Side-chain replacements in a minibinder against ribosomal protein uL23

The target is large ribosomal subunit protein uL23 from Symbiobacterium thermophilum: MEARDIILKPLITEKSVAKMSEGKYAFKVRLDANKTQIKQAIEEIFGVTVVRVNTMRVRGKLRRQGKYIGRRSDWKKAIVQLKEGDSIKVFEGL

The starting design is an 87-residue minibinder: GERFDNFTLLEAEGEVLAENSDGTVRYRMTLILRDKSGRVDPWNVIVTAARGKSVEAIARSIVEMLELDPDVGPEDDVEIELDVPDD

Here is the predicted structure of the unmutated complex.
């Protein structure tokens, strides 16, 4: 599995941007990716050293819209902690 | 209870579900969280973490993960893999 197939997109929110000053970065990742695959992919794509990876998988919620019940897609995110001095400039120019 | 940005952690306990060959343990963690509105709910989360991490350290890491996604609620099925920091 190629690194670019594992890391789907950066997650950019007020909360995640605030965590970047602490060296923490959030990404949407493939459902079947584990911590080791995510670590290696981030290090390869961005040229950084990752010291910690936490992942969270959420099964899509059952939602009621009137008489219909539907389920949102499952999704997974990862929060990576970078080695001191490293950064990811994915948001440069924004 | 320990305070975070969006929650107060009132109680945490863990039940070992499995011990994996790679040195990790799978838990069912039950956290009692108070949110910003004052609503108190039990949250049940399946967590995999290295052996020897305390229930308290695991719980703190869970709350940090939950705070990053305001759309996740106590009724959602959540599975987490952690690198828990040392106490």
């Amino acid at each position: 599995m190629e690194a670019r197939d594992i890391i789907l997109k950066p997650l950019i929110t007020e909360k995640s941007v605030a965590k970047m000053s602490e060296g923490k970065y959030a990404f949407k990742v493939r459902l079947d990716a584990n911590k080791t695959q995510i670590k290696q992919a981030i290090e390869e794509i961005f040229g950084v050293t990752v010291v910690r990876v936490n992942t969270m998988r959420v099964r899509g919620k059952l939602r009621r819209q009137g008489k219909y019940i539907g389920r949102r897609s499952d999704w997974k995110k990862a929060i990576v902690q970078l080695k001191e001095g490293d950064s990811i400039k994915v948001f440069e120019g924004l | 209870g320990e305070r975070f940005d969006n929650f107060t952690l009132l109680e945490a306990e863990g039940e070992v579900l499995a011990e994996n060959s790679d040195g990790t343990v799978r838990y069912r963690m039950t956290l009692i969280l108070r949110d910003k509105s004052g609503r108190v709910d039990p949250w049940n989360v399946i967590v995999t973490a290295a052996r020897g991490k305390s229930v308290e350290a695991i719980a703190r890491s869970i709350v940090e993960m939950l705070e990053l996604d305001p759309d996740v609620g106590p009724e959602d099925d959540v599975e987490i893999e952690l690198d828990v920091p040392d106490d």

The site centres on a target strand running from R52 to V58, with K24, W75, K77 and I79 on other strands. Target helices contribute K15, S16, K19 and K35, and a loop adds R59 and K61. The surface thus combines many positive charges with the hydrophobic side chains of M56, V58, W75 and I79.

In the starting design, binder strand 4 and the loop before it pair with the target backbone, with hydrogen bonds from D77, E79 and E81 to target R59, R57 and T55, respectively. Binder helix 1 rests M65 and L68 against target I79 and nearby residues. All structures and outcomes here come from computational prediction, and none has been confirmed by experiment.

1. Once E81Y is made in strand 4, the binder is predicted to grip the target more loosely than the starting design does. Tyrosine keeps the backbone hydrogen bond to target T55 but loses the glutamate's contact with target K35. Binder L82 also loses its hydrogen bond to that lysine, although V84 now touches it, and target K15 trades a salt bridge with binder D5 for the like charge of binder K36. Removing an acid beside a lysine may account for part of the loss.

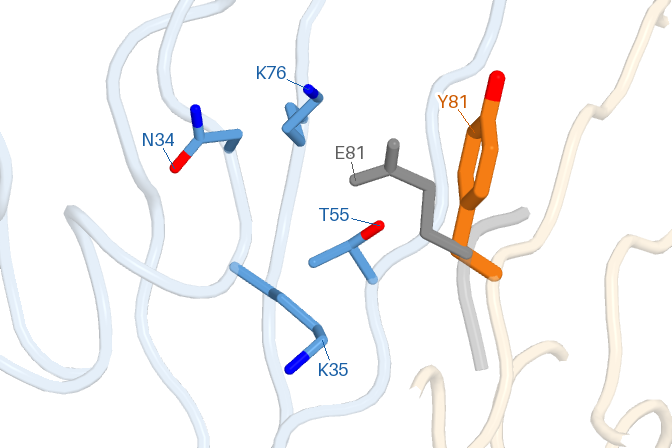
E81Y near target K35 and T55, with the old side chain in gray, the new one in orange and target residues in blue. In every panel, a dashed line is a polar contact in that particular model; the text goes by what most predictions agree on, which may be fewer bonds.

2. The pair E79W and I80N, also in strand 4, greatly impairs predicted binding. Originally, E79 pairs through its backbone with target R57, and I80 lies against target M56. The variant cannot be placed reliably on the target, so its contacts are unknown. A polar asparagine may be a poor partner for methionine, but its effect cannot be separated from that of the bulky tryptophan.

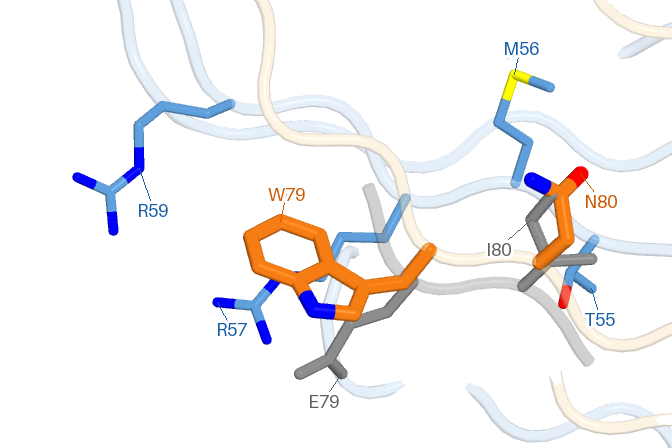
E79W and I80N with target T55, M56, R57 and R59.

3. Applying I80D and L82Q to the same strand yields a far looser binder in the prediction. The original side chains meet target M56 and N54, respectively, and the L82 backbone hydrogen-bonds to target K35. No dependable binding arrangement emerges for the variant. Making two hydrophobic positions polar could disturb either the interface or the binder's own fold, and neither replacement can be singled out.

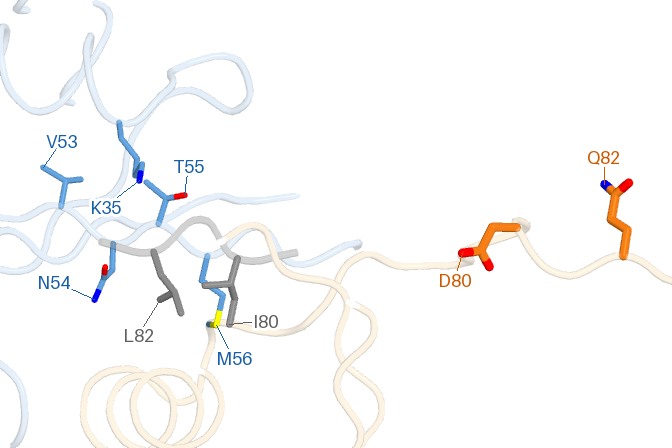
I80D and L82Q laid onto the earlier design's pose, with target K35, N54 and M56.

4. The modelled interface for L82Y is far worse than that of the running best. Leucine sits against target N54, whereas the tyrosine variant has no well-defined position on the target. Because this replacement is made alone, it shows that position 82 is sensitive, perhaps because a large aromatic ring does not fit beside the paired strands.

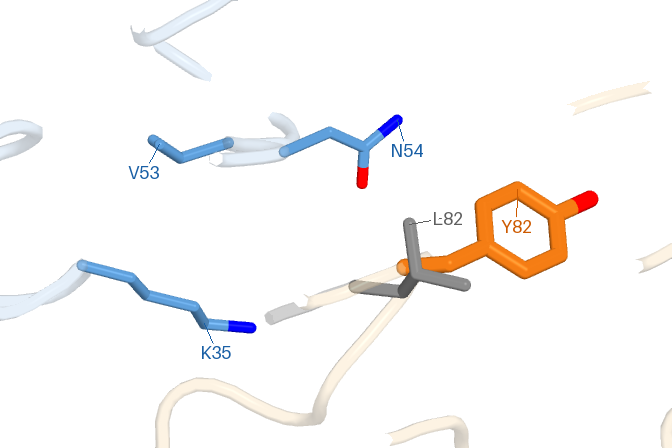
L82Y with target K35, V53 and N54.

5. With V72W, in the loop after helix 1, binding is expected to decrease sharply. Valine only grazes target M56, V58 and W75, so a larger hydrophobic group might seem able to fill a gap. The variant's placement is instead uncertain, which suggests that the loop cannot accommodate tryptophan. The starting design remains the running best.

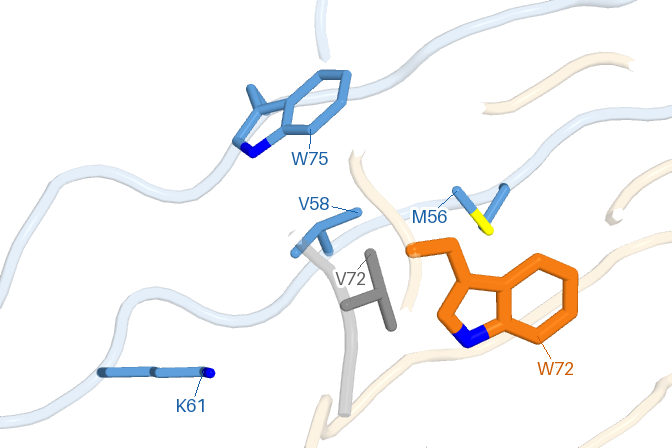
V72W with target M56, V58, K61 and W75.

6. Once E81D is made, the binder is predicted to hold the target more tightly than the running best does. Aspartate retains the backbone bond to target T55 and the contact with target K35, and adds a salt bridge to that lysine. The shorter side chain appears to position the charge better. Elsewhere, binder E64 gains a salt bridge to target K19 and touches K24, though it also nears the target's acidic E22, while binder M65 loses a hydrogen bond to target K77. E81D is carried forward.

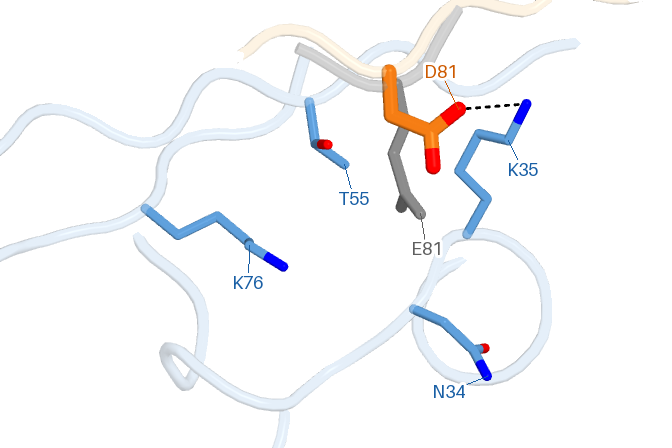
E81D with target N34, K35 and T55.

7. E67D, a similar shortening in helix 1, does not appreciably move predicted binding. Both acids lie against target K15 and form a salt bridge with it, so this lysine seems to accept either length. A new contact between binder V78 and target V58 brings no evident benefit, and E67 is retained.

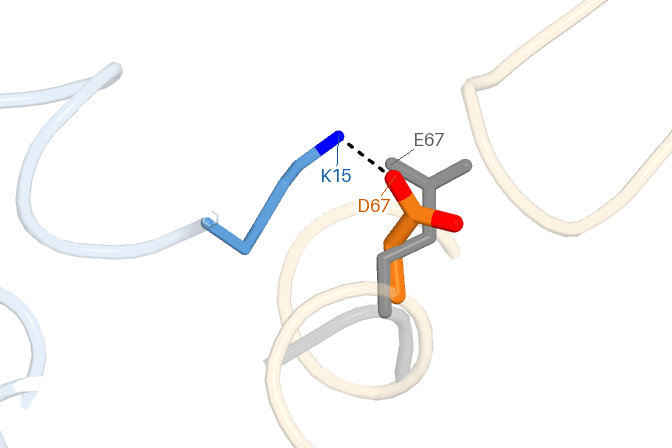
E67D with target K15.

8. D69W and L82Q, applied together, yield a much weaker binder in the prediction. In the running best, loop residue D69 touches target W75 and forms a salt bridge with target K77, while L82 engages target K35 and N54. The variant gives no trustworthy complex to compare. L82Q also appears in the large loss of step 3, so the tryptophan cannot be judged from this pair, and neither replacement is kept.

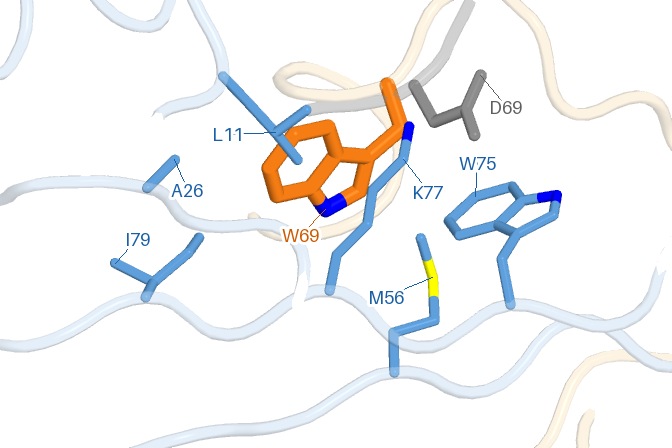
D69W with target M56, W75, K77 and I79.

9. The computed interface for D69S is better than that of the running best. Serine exchanges the salt bridge to target K77 for a hydrogen bond and touches target M56 instead of W75. Binder D71 now meets target W75, and binder D5 and L68 engage target K19. Binder E64 loses its contacts from step 6, including the unfavorable approach to target E22. A small polar residue may let this region settle more comfortably, even at the cost of a charge pair. D69S joins E81D in the running best.

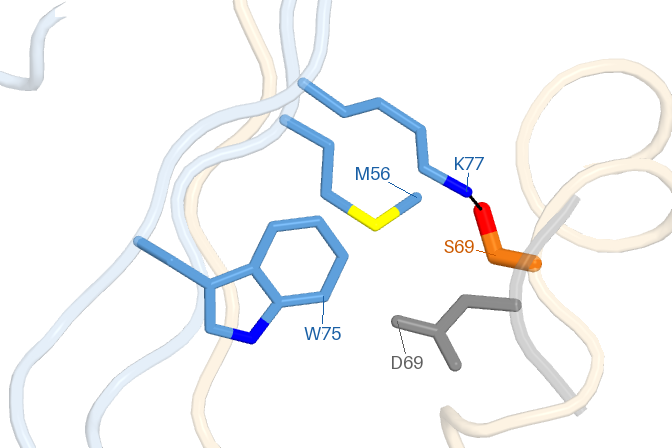
D69S with target M56, W75 and K77.

10. With D71E in the same loop, binding is expected to stay level with the running best. Glutamate remains against target W75 and reaches target K77 to form a salt bridge, but binder S69 loses its contact with target M56. The two changes may offset each other, and D71 stays.

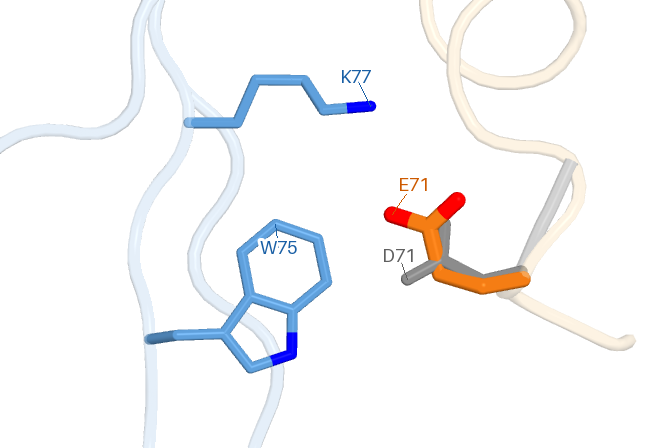
D71E with target W75 and K77.

11. Once I80L and P85D are made, the binder is predicted to grip about as tightly as the running best does. Leucine meets target M56 as isoleucine does. In the loop beyond strand 4, aspartate replaces proline's packing against target R52 with a salt bridge. Meanwhile, binder D5 loses its bridge to target K19, and binder V78 loses contact with target V58. The separate effects are unresolved, and the pair is not adopted.

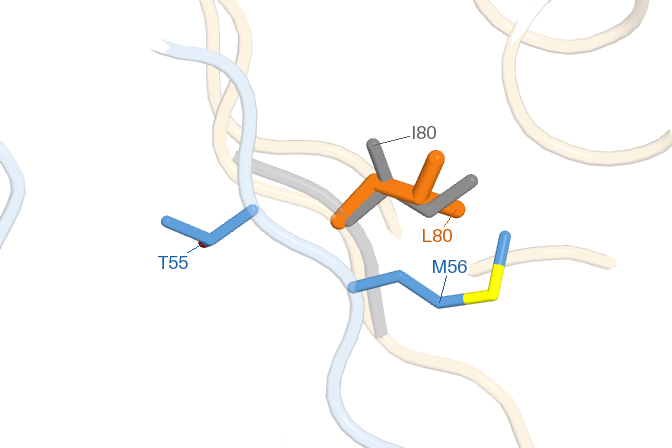
I80L with target T55 and M56.

12. D77E, just before strand 4, leaves modelled binding essentially unmoved. Both residues rest against target R59 and pair with its backbone, and glutamate adds a salt bridge to it. Such a bridge may gain little if it competes with water and restrains two flexible side chains. The running best keeps D77.

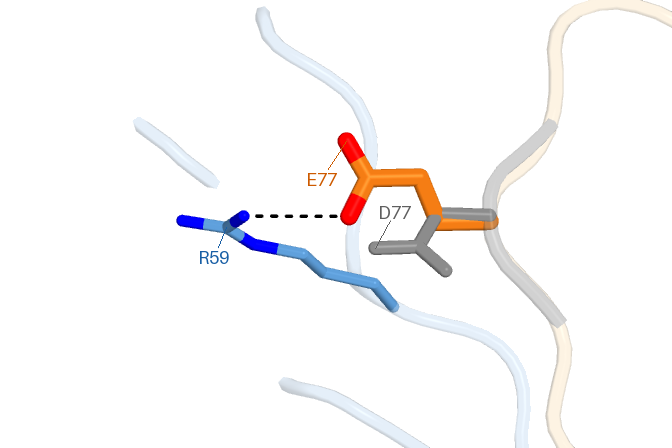
D77E with target R59.

13. L68M, applied to helix 1, yields a binder predicted to be equivalent to the running best. Methionine preserves the contacts with target S16, K19 and I79 and the backbone hydrogen bond to target K77, but no longer touches target K15. Binder D77 gains a salt bridge to target R59. Either hydrophobic side chain seems acceptable at position 68, and the running best is unchanged.

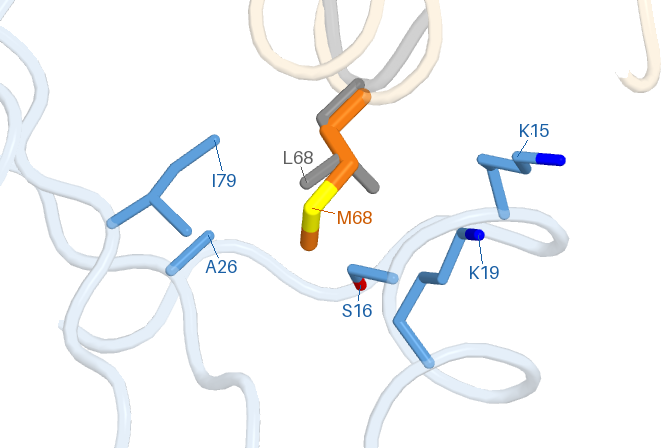
L68M with target K15, S16, K19, A26 and I79.

14. The predicted interface for L68M combined with I80M is better than that of the running best. M68 makes the same contacts as in step 13, M80 takes over the packing against target M56, and binder V78 loses contact with target V58. Since L68M alone is neutral, the gain points to I80M or to the combination. A flexible methionine might fit target M56 more closely, but the contacts do not explain the improvement. Both replacements are carried forward.

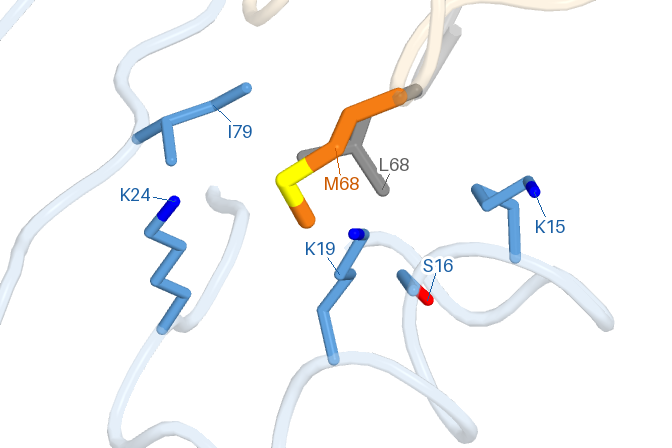
L68M with target K15, S16, K19, K24 and I79.

15. With D5E, in a loop near the binder's N-terminus, binding is expected to remain about the same. Aspartate forms a salt bridge with target K15, and the longer glutamate bridges to both K15 and K19 of the target. As in step 12, an extra charge pair brings no clear advantage, and the replacement is not kept.

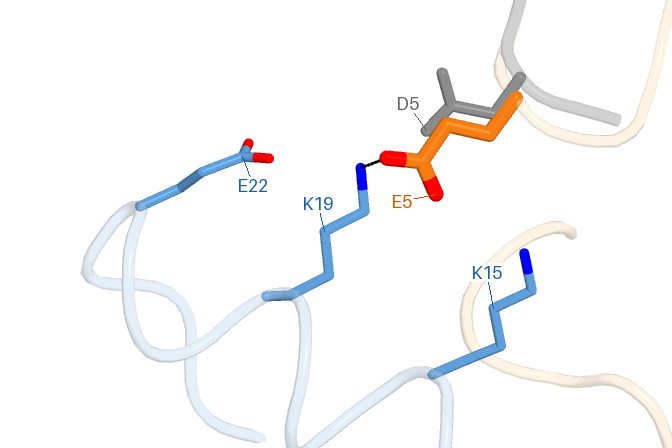
D5E with target K15, K19 and E22.

16. Once D81R and L82M are made in strand 4, the binder is predicted to grip far more loosely than the running best does. R81 keeps the backbone bond to target T55, and M82 still meets target N54, but both positions lose their interactions with target K35. Binder D83 also loses its packing against that lysine and its hydrogen bond to the backbone of target V53. Repulsion between arginine and lysine is a plausible cause, although L82M may contribute.

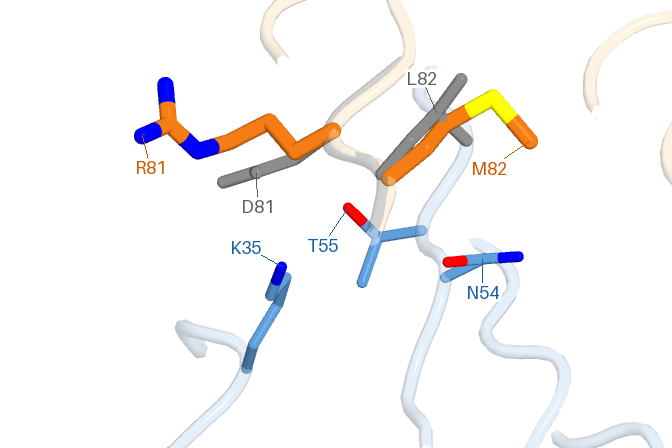
D81R and L82M with target K35, N54 and T55.

The best design overall comes from step 14, carries L68M, D69S, I80M and E81D, and is predicted to bind far better than the starting design, with a confidently modelled interface: GERFDNFTLLEAEGEVLAENSDGTVRYRMTLILRDKSGRVDPWNVIVTAARGKSVEAIARSIVEMLEMSPDVGPEDDVEMDLDVPDD

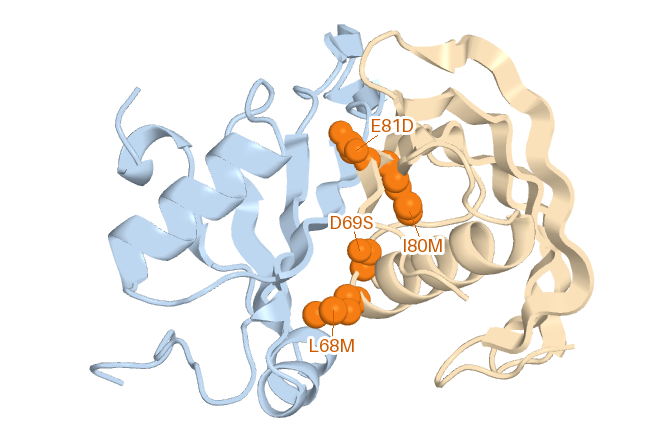
The final complex, with the target in pale blue, the binder in pale orange and the side chains of L68M, D69S, I80M and E81D as orange spheres.

Against this target, the predictions favor a binder that pairs its backbone with target T55, R57 and R59 through positions 81, 79 and 77, and supports that pairing with hydrophobic side chains. Binder M65, V78 and M80 cover target M56, while M65 and M68 meet target I79. Methionine at both 68 and 80 is the best combination tried. Acids suit the region around target K35, where binder D81 and D83 form salt bridges, and aspartate outperforms glutamate at 81. Position 69 does better with a small, neutral serine than with aspartate.

The predictions disfavor the aromatic replacements at 72, 81 and 82, as well as the variants containing asparagine or aspartate at 80 or arginine at 81, although those are tested only in pairs. Every variant lacking L82 fares far worse, which argues for keeping that leucine. Despite the target's many positive charges, variants that add salt bridges from binder loop positions 5, 71, 77 or 85 show no clear gain in predicted binding.